Side-chain replacements in a minibinder designed against flagellar FliJ

The target is the flagellar FliJ protein from Streptococcus.

Target sequence: MNHDQQLSELIRKEDFLYQKERAILKEKRSLEDEMNRFEGYSFEAHRLLWNSFESYPSSRNLFDQLQEEVLHESRKMSNSYLEELEELDRQKRKIEDDLNDIYHERKKIYLEQESDNGNRSLSR

Starting binder sequence: PEEAEEELEEILEDLDEDDAEEIREAFRERMAEVLEDARELVGDEDEALLVYQASAEPLLAPIQADVEQLLRRNS

Co-folded model of the target and the binder:
Amino acid sequence: MNHDQQLSELIRKEDFLYQKERAILKEKRSLEDEMNRFEGYSFEAHRLLWNSFESYPSSRNLFDQLQEEVLHESRKMSNSYLEELEELDRQKRKIEDDLNDIYHERKKIYLEQESDNGNRSLSR
Amino acid sequence: PEEAEEELEEILEDLDEDDAEEIREAFRERMAEVLEDARELVGDEDEALLVYQASAEPLLAPIQADVEQLLRRNS
């Protein structure tokens, strides 16, 4: 395979990795936005239950059960978001490593081209 | 009350109808339990209905999160 074919393959692979990295960053932002909305839903639910707790003293056990239910779901969801964010960070680090490998492989091809031209000596 | 039902329909809007109906049924069942418990705790039907109505909106938070996850994972 000649140097032009090798370089073309690396450029295609690099372009694919940049596209994949962009998709990961978009997914991460969407997940962070979703997590922020959930924190808002959870906060509003607790606020409403707290106001109801004070307004209806004879039903305090019921509102306490509802608060524990919302808290349990909140913890479950927060753990789920954190796990997904950690996975996206792992994928991004892998892409960064692969891009660095491509950079070094491209540099290697350029050095091989210069060595081949230098061996012919007076190719200027 | 009606506001919570309207909000539920907005939350369920993009789900397939079988999933949406399952969630509606679960919400109705949980709200029926809340009303029954409120009636037992208070001797006044008007207060029991107010407690029932106050409970609806807080119970939508878990549902909204579950639906957002379902739509993301199925997309």
């Amino acid at each position: 395979m000649n140097h032009d074919q090798q370089l073309s393959e690396l450029i295609r692979k690099e372009d694919f990795l940049y596209q994949k990295e962009r998709a990961i960053l978009k997914e991460k932002r969407s997940l962070e936005d979703e997590m922020n909305r959930f924190e808002g839903y959870s906060f509003e639910a607790h606020r409403l239950l707290w106001n109801s707790f004070e307004s209806y003293p004879s039903s305090r056990n019921l509102f306490d059960q509802l608060q524990e239910e919302v808290l349990h779901e909140s913890r479950k969801m927060s753990n789920s978001y954190l796990e997904e964010l950690e996975e996206l960070d792992r994928q991004k680090r892998k892409i960064e490593d692969d891009l660095n490998d491509i950079y070094h492989e491209r540099k290697k091809i350029y050095l091989e081209q210069e060595s081949d031209n230098g061996n012919r000596s007076l190719s200027r | 009350p009606e506001e919570a039902e309207e909000e539920l329909e907005e939350i369920l809007e993009d789900l397939d109808e079988d999933d949406a109906e399952e969630i509606r049924e679960a919400f109705r069942e949980r709200m029926a339990e809340v009303l029954e418990d409120a009636r037992e705790l208070v001797g006044d039907e008007d207060e029991a209905l107010l407690v029932y109505q106050a409970s609806a909106e807080p119970l939508l938070a878990p549902i909204q999160a579950d639906v957002e996850q379902l739509l993301r994972r199925n997309s």

All structures and binding outcomes described here come from computation, and none has been measured experimentally.

Trial 1 introduces Q64I into the third helix of the starting binder, and the replacement is computed to be strongly unfavorable. Binder Gln64 lies against target Tyr41 and hydrogen bonds to it, whereas the variant cannot be placed on the target with confidence. Isoleucine lacks the amide and branches close to the backbone, so it may fit poorly beside the ring. The starting design remains the template, meaning the best design so far, on which the next trial is built.

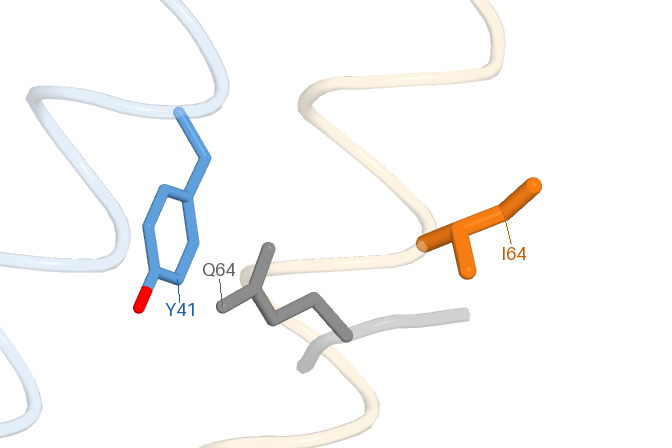
Q64I overlaid on the template pose near target Tyr41, with the old side chain in gray, the new one in orange and the target in blue. Throughout, dashed lines are the polar contacts of just the one model drawn; the discussion ignores those that don't recur across predictions.

Trial 2 combines L41D and L50E, and the variant is predicted to bind far worse. In the template, Leu41 of the second helix only grazes target Ser58 and Leu62, while Leu50 of the third rests on target Tyr56. No reliable binding arrangement emerges once both are acidic. Placing carboxylates against nonpolar surface is probably costly, although this trial cannot divide the penalty between the two sites.

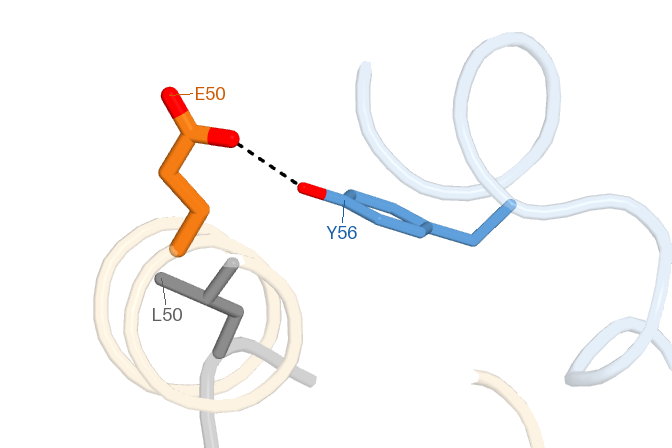
The L50E replacement beside target Tyr56.

In trial 3, A61I and E68P together make the design less likely to bind, by the model. Binder Ala61 touches target Tyr41. Binder Glu68 hydrogen bonds to the same tyrosine and forms a salt bridge with target Arg37, though it also lies against the like-charged target Glu34. The variant's position on the target is uncertain. Proline cannot make these polar bonds and tends to distort a helix, while isoleucine could crowd its site, so either may be responsible.

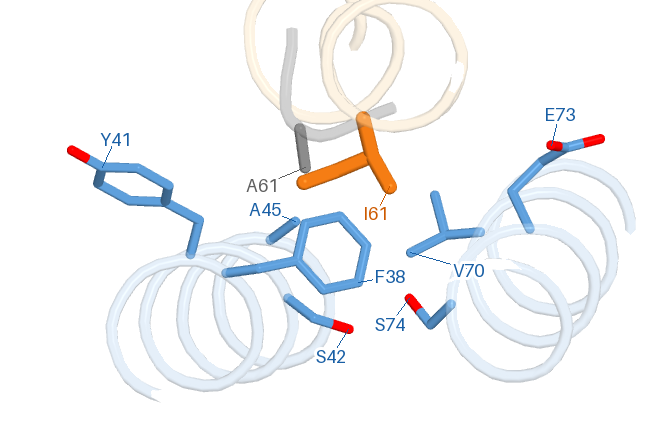
The A61I replacement with target Phe38, Tyr41, Ser42, Ala45, Val70, Glu73 and Ser74.

Trial 4 pairs E47Y with E57G, both in the third helix, and the modelled interface deteriorates sharply. Before the change, binder Glu47 hydrogen bonds to target Ser58 in a loop, and binder Glu57 leans on target Leu48. Afterward there is no dependable complex to inspect. Glycine offers no side chain for packing and weakens helices, and tyrosine substitutes a bulky ring for a charge, but their effects are not separated here.

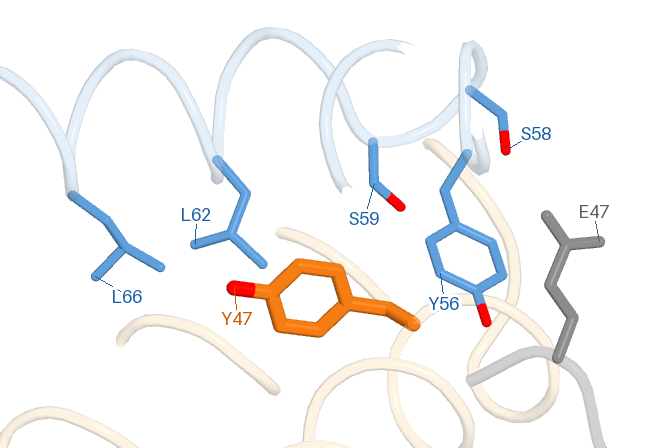
E47Y superimposed on the template pose, with target Tyr56, Ser58, Ser59, Leu62 and Leu66.

Trial 5 makes the single replacement D66K in the third helix, which is predicted to be highly advantageous. Both the old aspartate and the new lysine merely brush target Met77, and binder Glu68 gains packing against target Tyr41. These contacts hardly explain so large an effect. One possibility is electrostatic: the binder is rich in acidic residues and the target face carries several glutamates, so reversing a negative charge may ease repulsion. The D66K variant becomes the template.

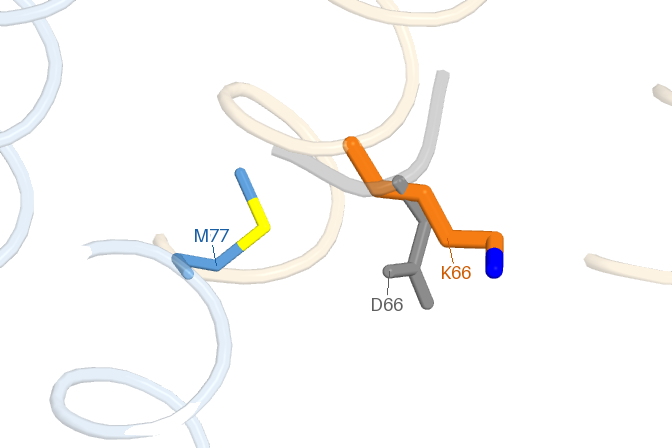
The D66K replacement near target Met77.

Trial 6 applies Q64P and Q69A to this template, a combination computed to be very unfavorable. Binder Gln64 normally sits against target Tyr41, and binder Gln69 has a hydrogen bond to target Ser80 and a backbone-mediated one to target Glu34. The model finds no convincing placement for the variant. Proline may disrupt the third helix and alanine removes a polar side chain, with no way to tell which matters more.

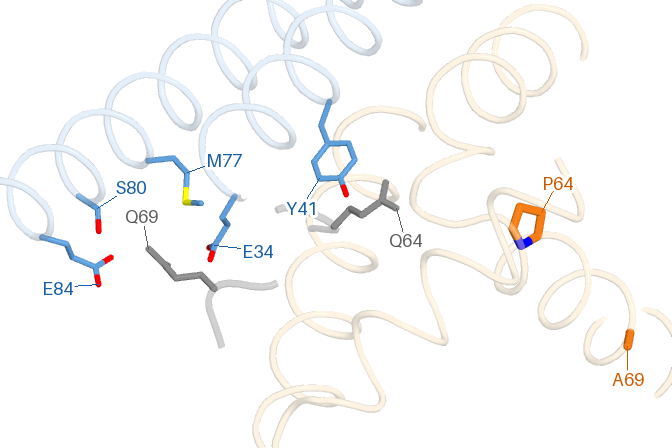
Q64P and Q69A laid onto the template pose, with target Glu34, Tyr41, Met77, Ser80 and Glu84.

With Q64W in trial 7, the design is much less likely to bind, by the model. The template's contact between binder Gln64 and target Tyr41 gives way to a poorly defined complex. Although tryptophan could in principle stack on a tyrosine, both it and isoleucine fare badly here. This suggests that the site suits a slender, flexible, polar side chain better than added hydrophobic bulk.

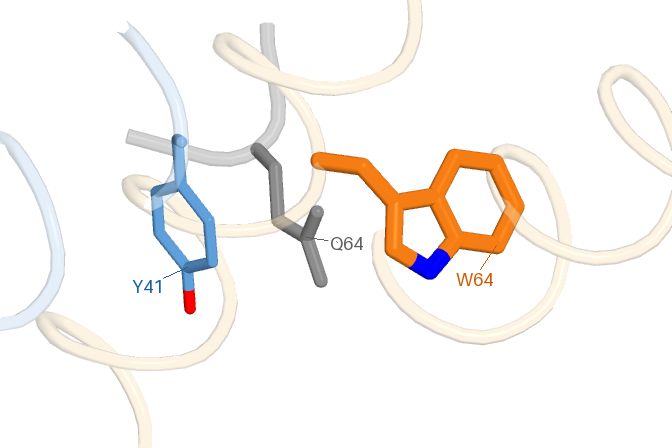
Q64W overlaid on the template pose beside target Tyr41.

Trial 8 tests L50E alone, and it is predicted to be severely damaging. Binder Leu50 provides a nonpolar surface for the ring of target Tyr56, and with glutamate there the binder has no well-supported position. This replacement is therefore harmful even without the L41D that accompanies it in trial 2, plausibly because a charged group would have to shed water to sit against the ring.

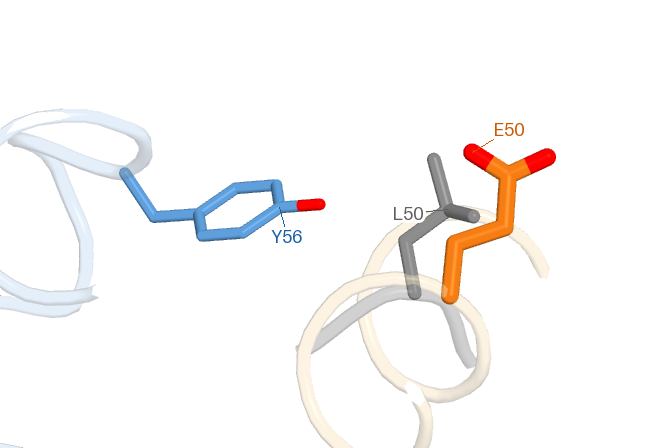
L50E placed on the template pose next to target Tyr56.

In trial 9, L41Q and Q64F are introduced together, and the modelled interface deteriorates greatly. In the current template, binder Leu41 nestles against target Ser59 and Leu62, and binder Gln64 against target Tyr41. The variant's contacts cannot be assigned reliably. The result is consistent with the poor showing of other hydrophobic residues at binder position 64, but making position 41 polar could equally contribute.

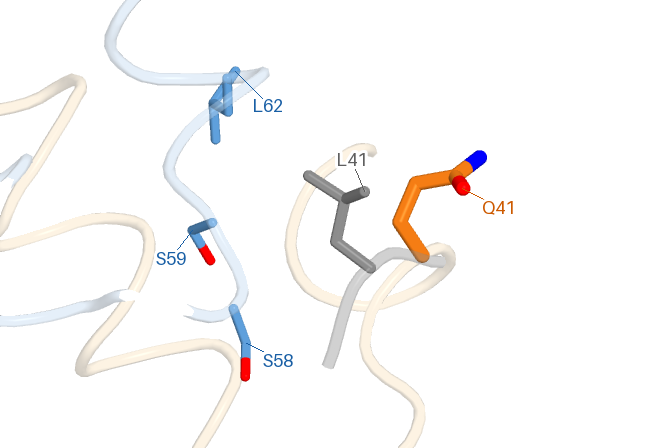
L41Q superimposed on the template pose, with target Ser58, Ser59 and Leu62.

Trial 10 introduces A65P, and the variant is predicted to bind much worse. Binder Ala65 presents its methyl group to target Phe38, while the proline variant yields no trustworthy complex. Alanine favors helices, whereas proline lacks the backbone hydrogen needed for helical bonding. A likely cause is distortion of the third helix in a stretch that faces the target.

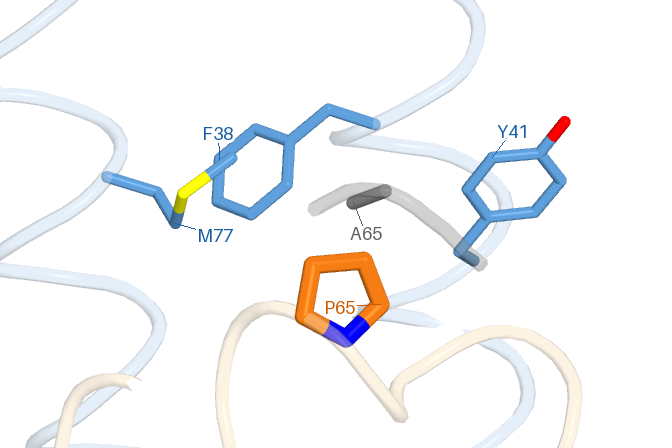
A65P laid onto the template pose, with target Phe38, Tyr41 and Met77.

The replacement in trial 11 is L41V, which is computed to be strongly unfavorable. Binder Leu41 reaches target Ser59 and Leu62 from the second helix, but with valine the model cannot settle how the chains meet. Hydrophobicity alone thus appears insufficient. Valine is shorter and less suited to a helix, so it may fall short of the target or disturb the binder's own fold.

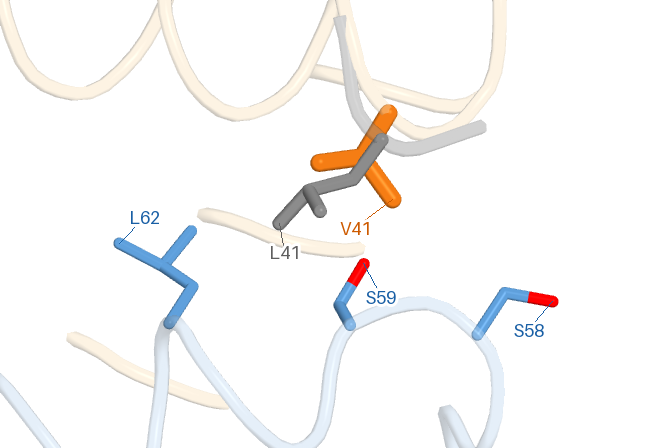
L41V overlaid on the template pose near target Ser58, Ser59 and Leu62.

Trial 12 reverses a charge with R72E, leaving the design far less likely to bind, by the model. Near the end of the third helix, binder Arg72 lies along target Glu34 and forms salt bridges with it and with target Glu84. No credible docking is obtained for the variant. A glutamate between these acidic residues would presumably turn attraction into repulsion.

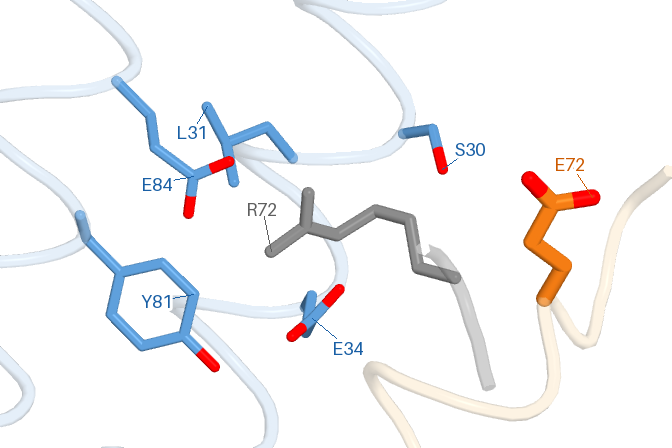
R72E on the template pose, with target Ser30, Leu31, Glu34, Tyr81 and Glu84.

Trial 13 makes the replacement K66W, and the design is predicted to bind worse. Binder Lys66 has only marginal contact with target Met77, and tryptophan makes no consistent contact at all. Elsewhere, binder Glu47 gains a hydrogen bond to target Ser58 and binder Gln69 gains packing on target Met77, so the contacts do not account for the decline. Loss of the positive charge would fit the electrostatic reading of trial 5. The template keeps Lys66.

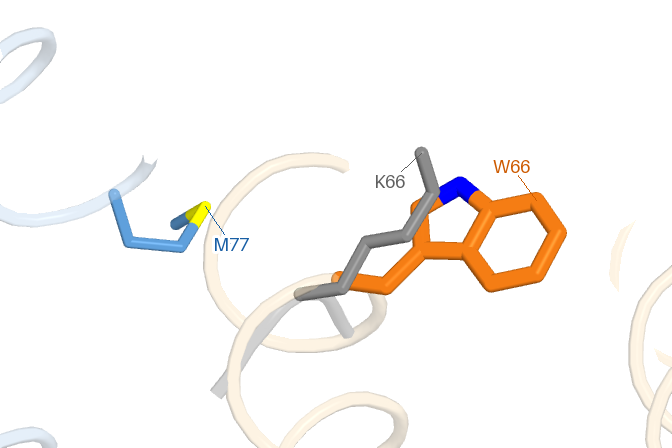
The K66W replacement near target Met77.

Trial 14 combines D37Q and S55A, and the modelled interface improves. In the second helix, binder Asp37 scarcely reaches target Leu62 and Gln65, whereas Gln37 packs against the leucine and hydrogen bonds to the glutamine. Binder position 55 only skims target Phe63 and Leu66, as either serine or alanine. Binder Arg30 also gains a hydrogen bond to target Gln65, and binder Gln69 comes to rest on target Met77. The new contacts suggest a benefit from the longer, neutral glutamine, but alanine may also stabilize the third helix, and neither replacement is tested alone. Both enter the template.

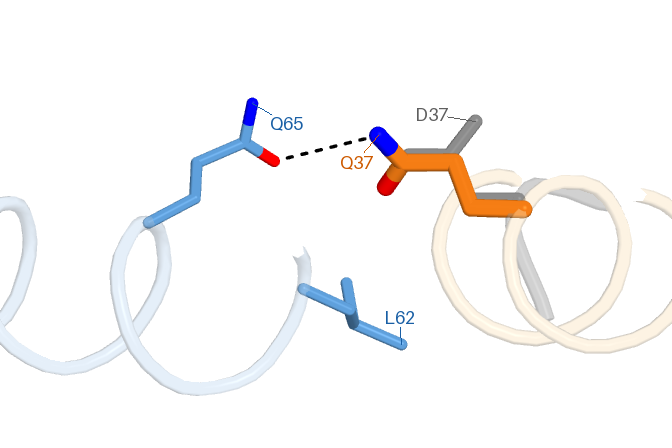
The D37Q replacement with target Leu62 and Gln65.

In trial 15, R72Y is predicted to be very damaging. The salt bridges from binder Arg72 to target Glu34 and Glu84 disappear, and tyrosine makes only glancing contact with target Glu34. Hydrogen bonds are also lost from binder Arg30, Gln69 and Arg73 to target Gln65, Glu34 and Ser80, respectively. A large neutral side chain seems unable to stand in for arginine at this acidic patch.

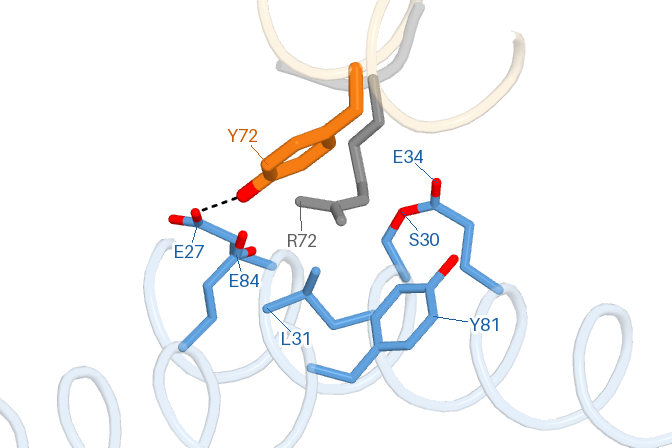
The R72Y replacement with target Glu27, Ser30, Leu31, Glu34, Tyr81 and Glu84.

Trial 16 makes two charge-preserving replacements, E57D and R72K, and the variant is predicted to bind far worse. The shorter Asp57 retains little of binder Glu57's packing on target Leu48. Binder Lys72 keeps the salt bridge to target Glu34 and adds a hydrogen bond to target Ser30, but no longer bridges to target Glu84. Binder Arg30 and Gln69 again lose their hydrogen bonds to target Gln65 and Glu34. Arginine's broad guanidinium group may be needed to engage both glutamates, although E57D could share the blame.

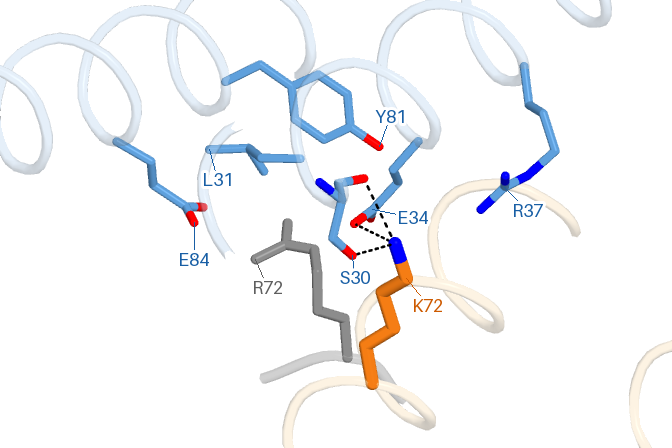
The R72K replacement with target Ser30, Leu31, Glu34, Arg37, Tyr81 and Glu84.

Trial 17 introduces P62M in the third helix and is computed to be favorable. Binder Pro62 contacts target Val70, while methionine extends to target Ser42, Ala45, Val70, Glu73 and Ser74, spanning both target helices. Packing also appears between binder Val34 and target Leu62, and between binder Ala65 and target Met77. In exchange, binder Arg30 loses its hydrogen bond to target Gln65, and binder Glu57 and Ala61 lose their packing on target Leu48 and Tyr41. Filling the groove with a long, flexible, nonpolar side chain probably outweighs these losses, and removing a proline may help the helix. Met62 is carried into the template.

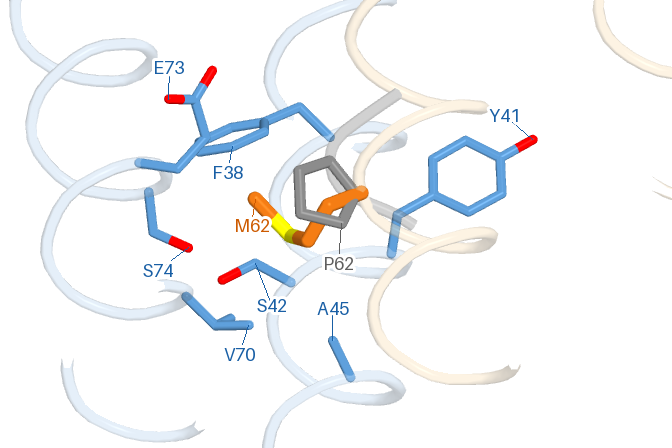
The P62M replacement with target Phe38, Tyr41, Ser42, Ala45, Val70, Glu73 and Ser74.

In trial 18, A54N is predicted to be tolerated, with essentially no change. Binder Asn54 preserves alanine's contact with target Phe63 and adds a hydrogen bond to target Tyr56, while binder Lys66 settles against target Met77. The added contacts bring no clear benefit, perhaps because the new bond only repays the cost of removing water from the amide. The template retains Ala54.

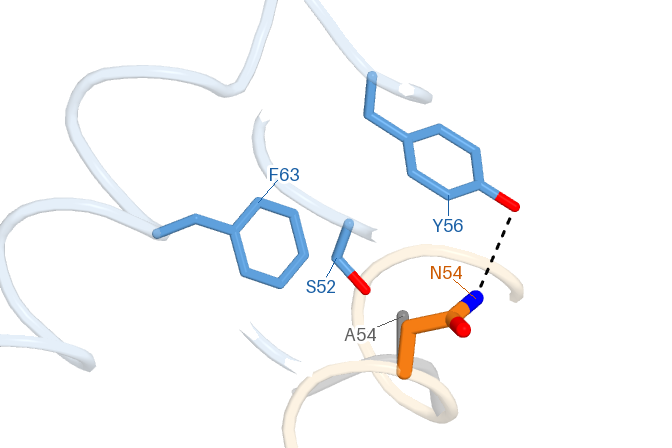
The A54N replacement with target Ser52, Tyr56 and Phe63.

The best design overall is that of trial 17, which carries D37Q, S55A, P62M and D66K. Its interface is modelled with confidence, and it is predicted to bind far better than the starting design.

Final binder sequence: PEEAEEELEEILEDLDEDDAEEIREAFRERMAEVLEQARELVGDEDEALLVYQAAAEPLLAMIQAKVEQLLRRNS

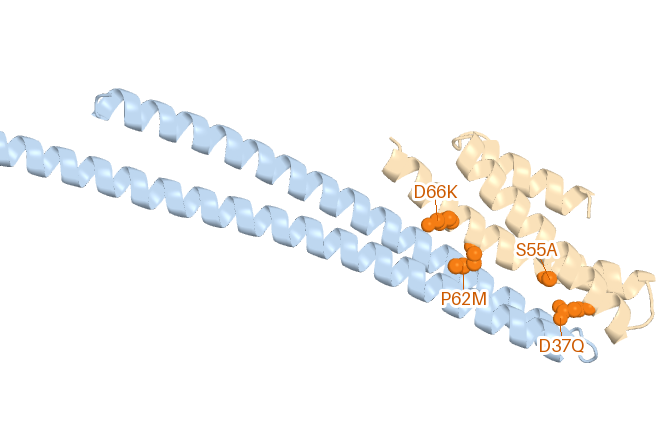
The whole final complex, with the target in pale blue, the binder in pale orange and the side chains that differ from the start as orange spheres.

The predictions favor a binder that lays a long helix along the two target helices and meets their nonpolar surface with well-fitted side chains. Near the target loop, binder Leu50, Val51 and Ala54 cover the patch formed by target Tyr56 and Phe63, and position 54 also accepts asparagine. Further along, binder Pro58 meets target Ala45, Leu48 and Leu49, a methionine at binder position 62 reaches into the groove, and the small binder Ala65 fits against target Phe38, Tyr41 and Met77. In the binder's second helix, leucine is preferred at position 41, while Val34 and Gln37 contact target Leu62, the glutamine being favored jointly with binder Ala55.

Among polar positions, the predictions favor keeping binder Gln64 and Glu68 beside target Tyr41, binder Gln69 near target Ser80 and, especially, binder Arg72 between target Glu34 and Glu84. Binder Arg30 and Arg73 supply further salt bridges, to target Glu69 and Glu84, and lysine is preferred over aspartate or tryptophan at binder position 66 despite little direct contact. The model argues against an acid at binder position 50, valine at 41, bulky hydrophobic residues at 64, loss of the arginine at 72, and new prolines between positions 64 and 68 of the binding helix.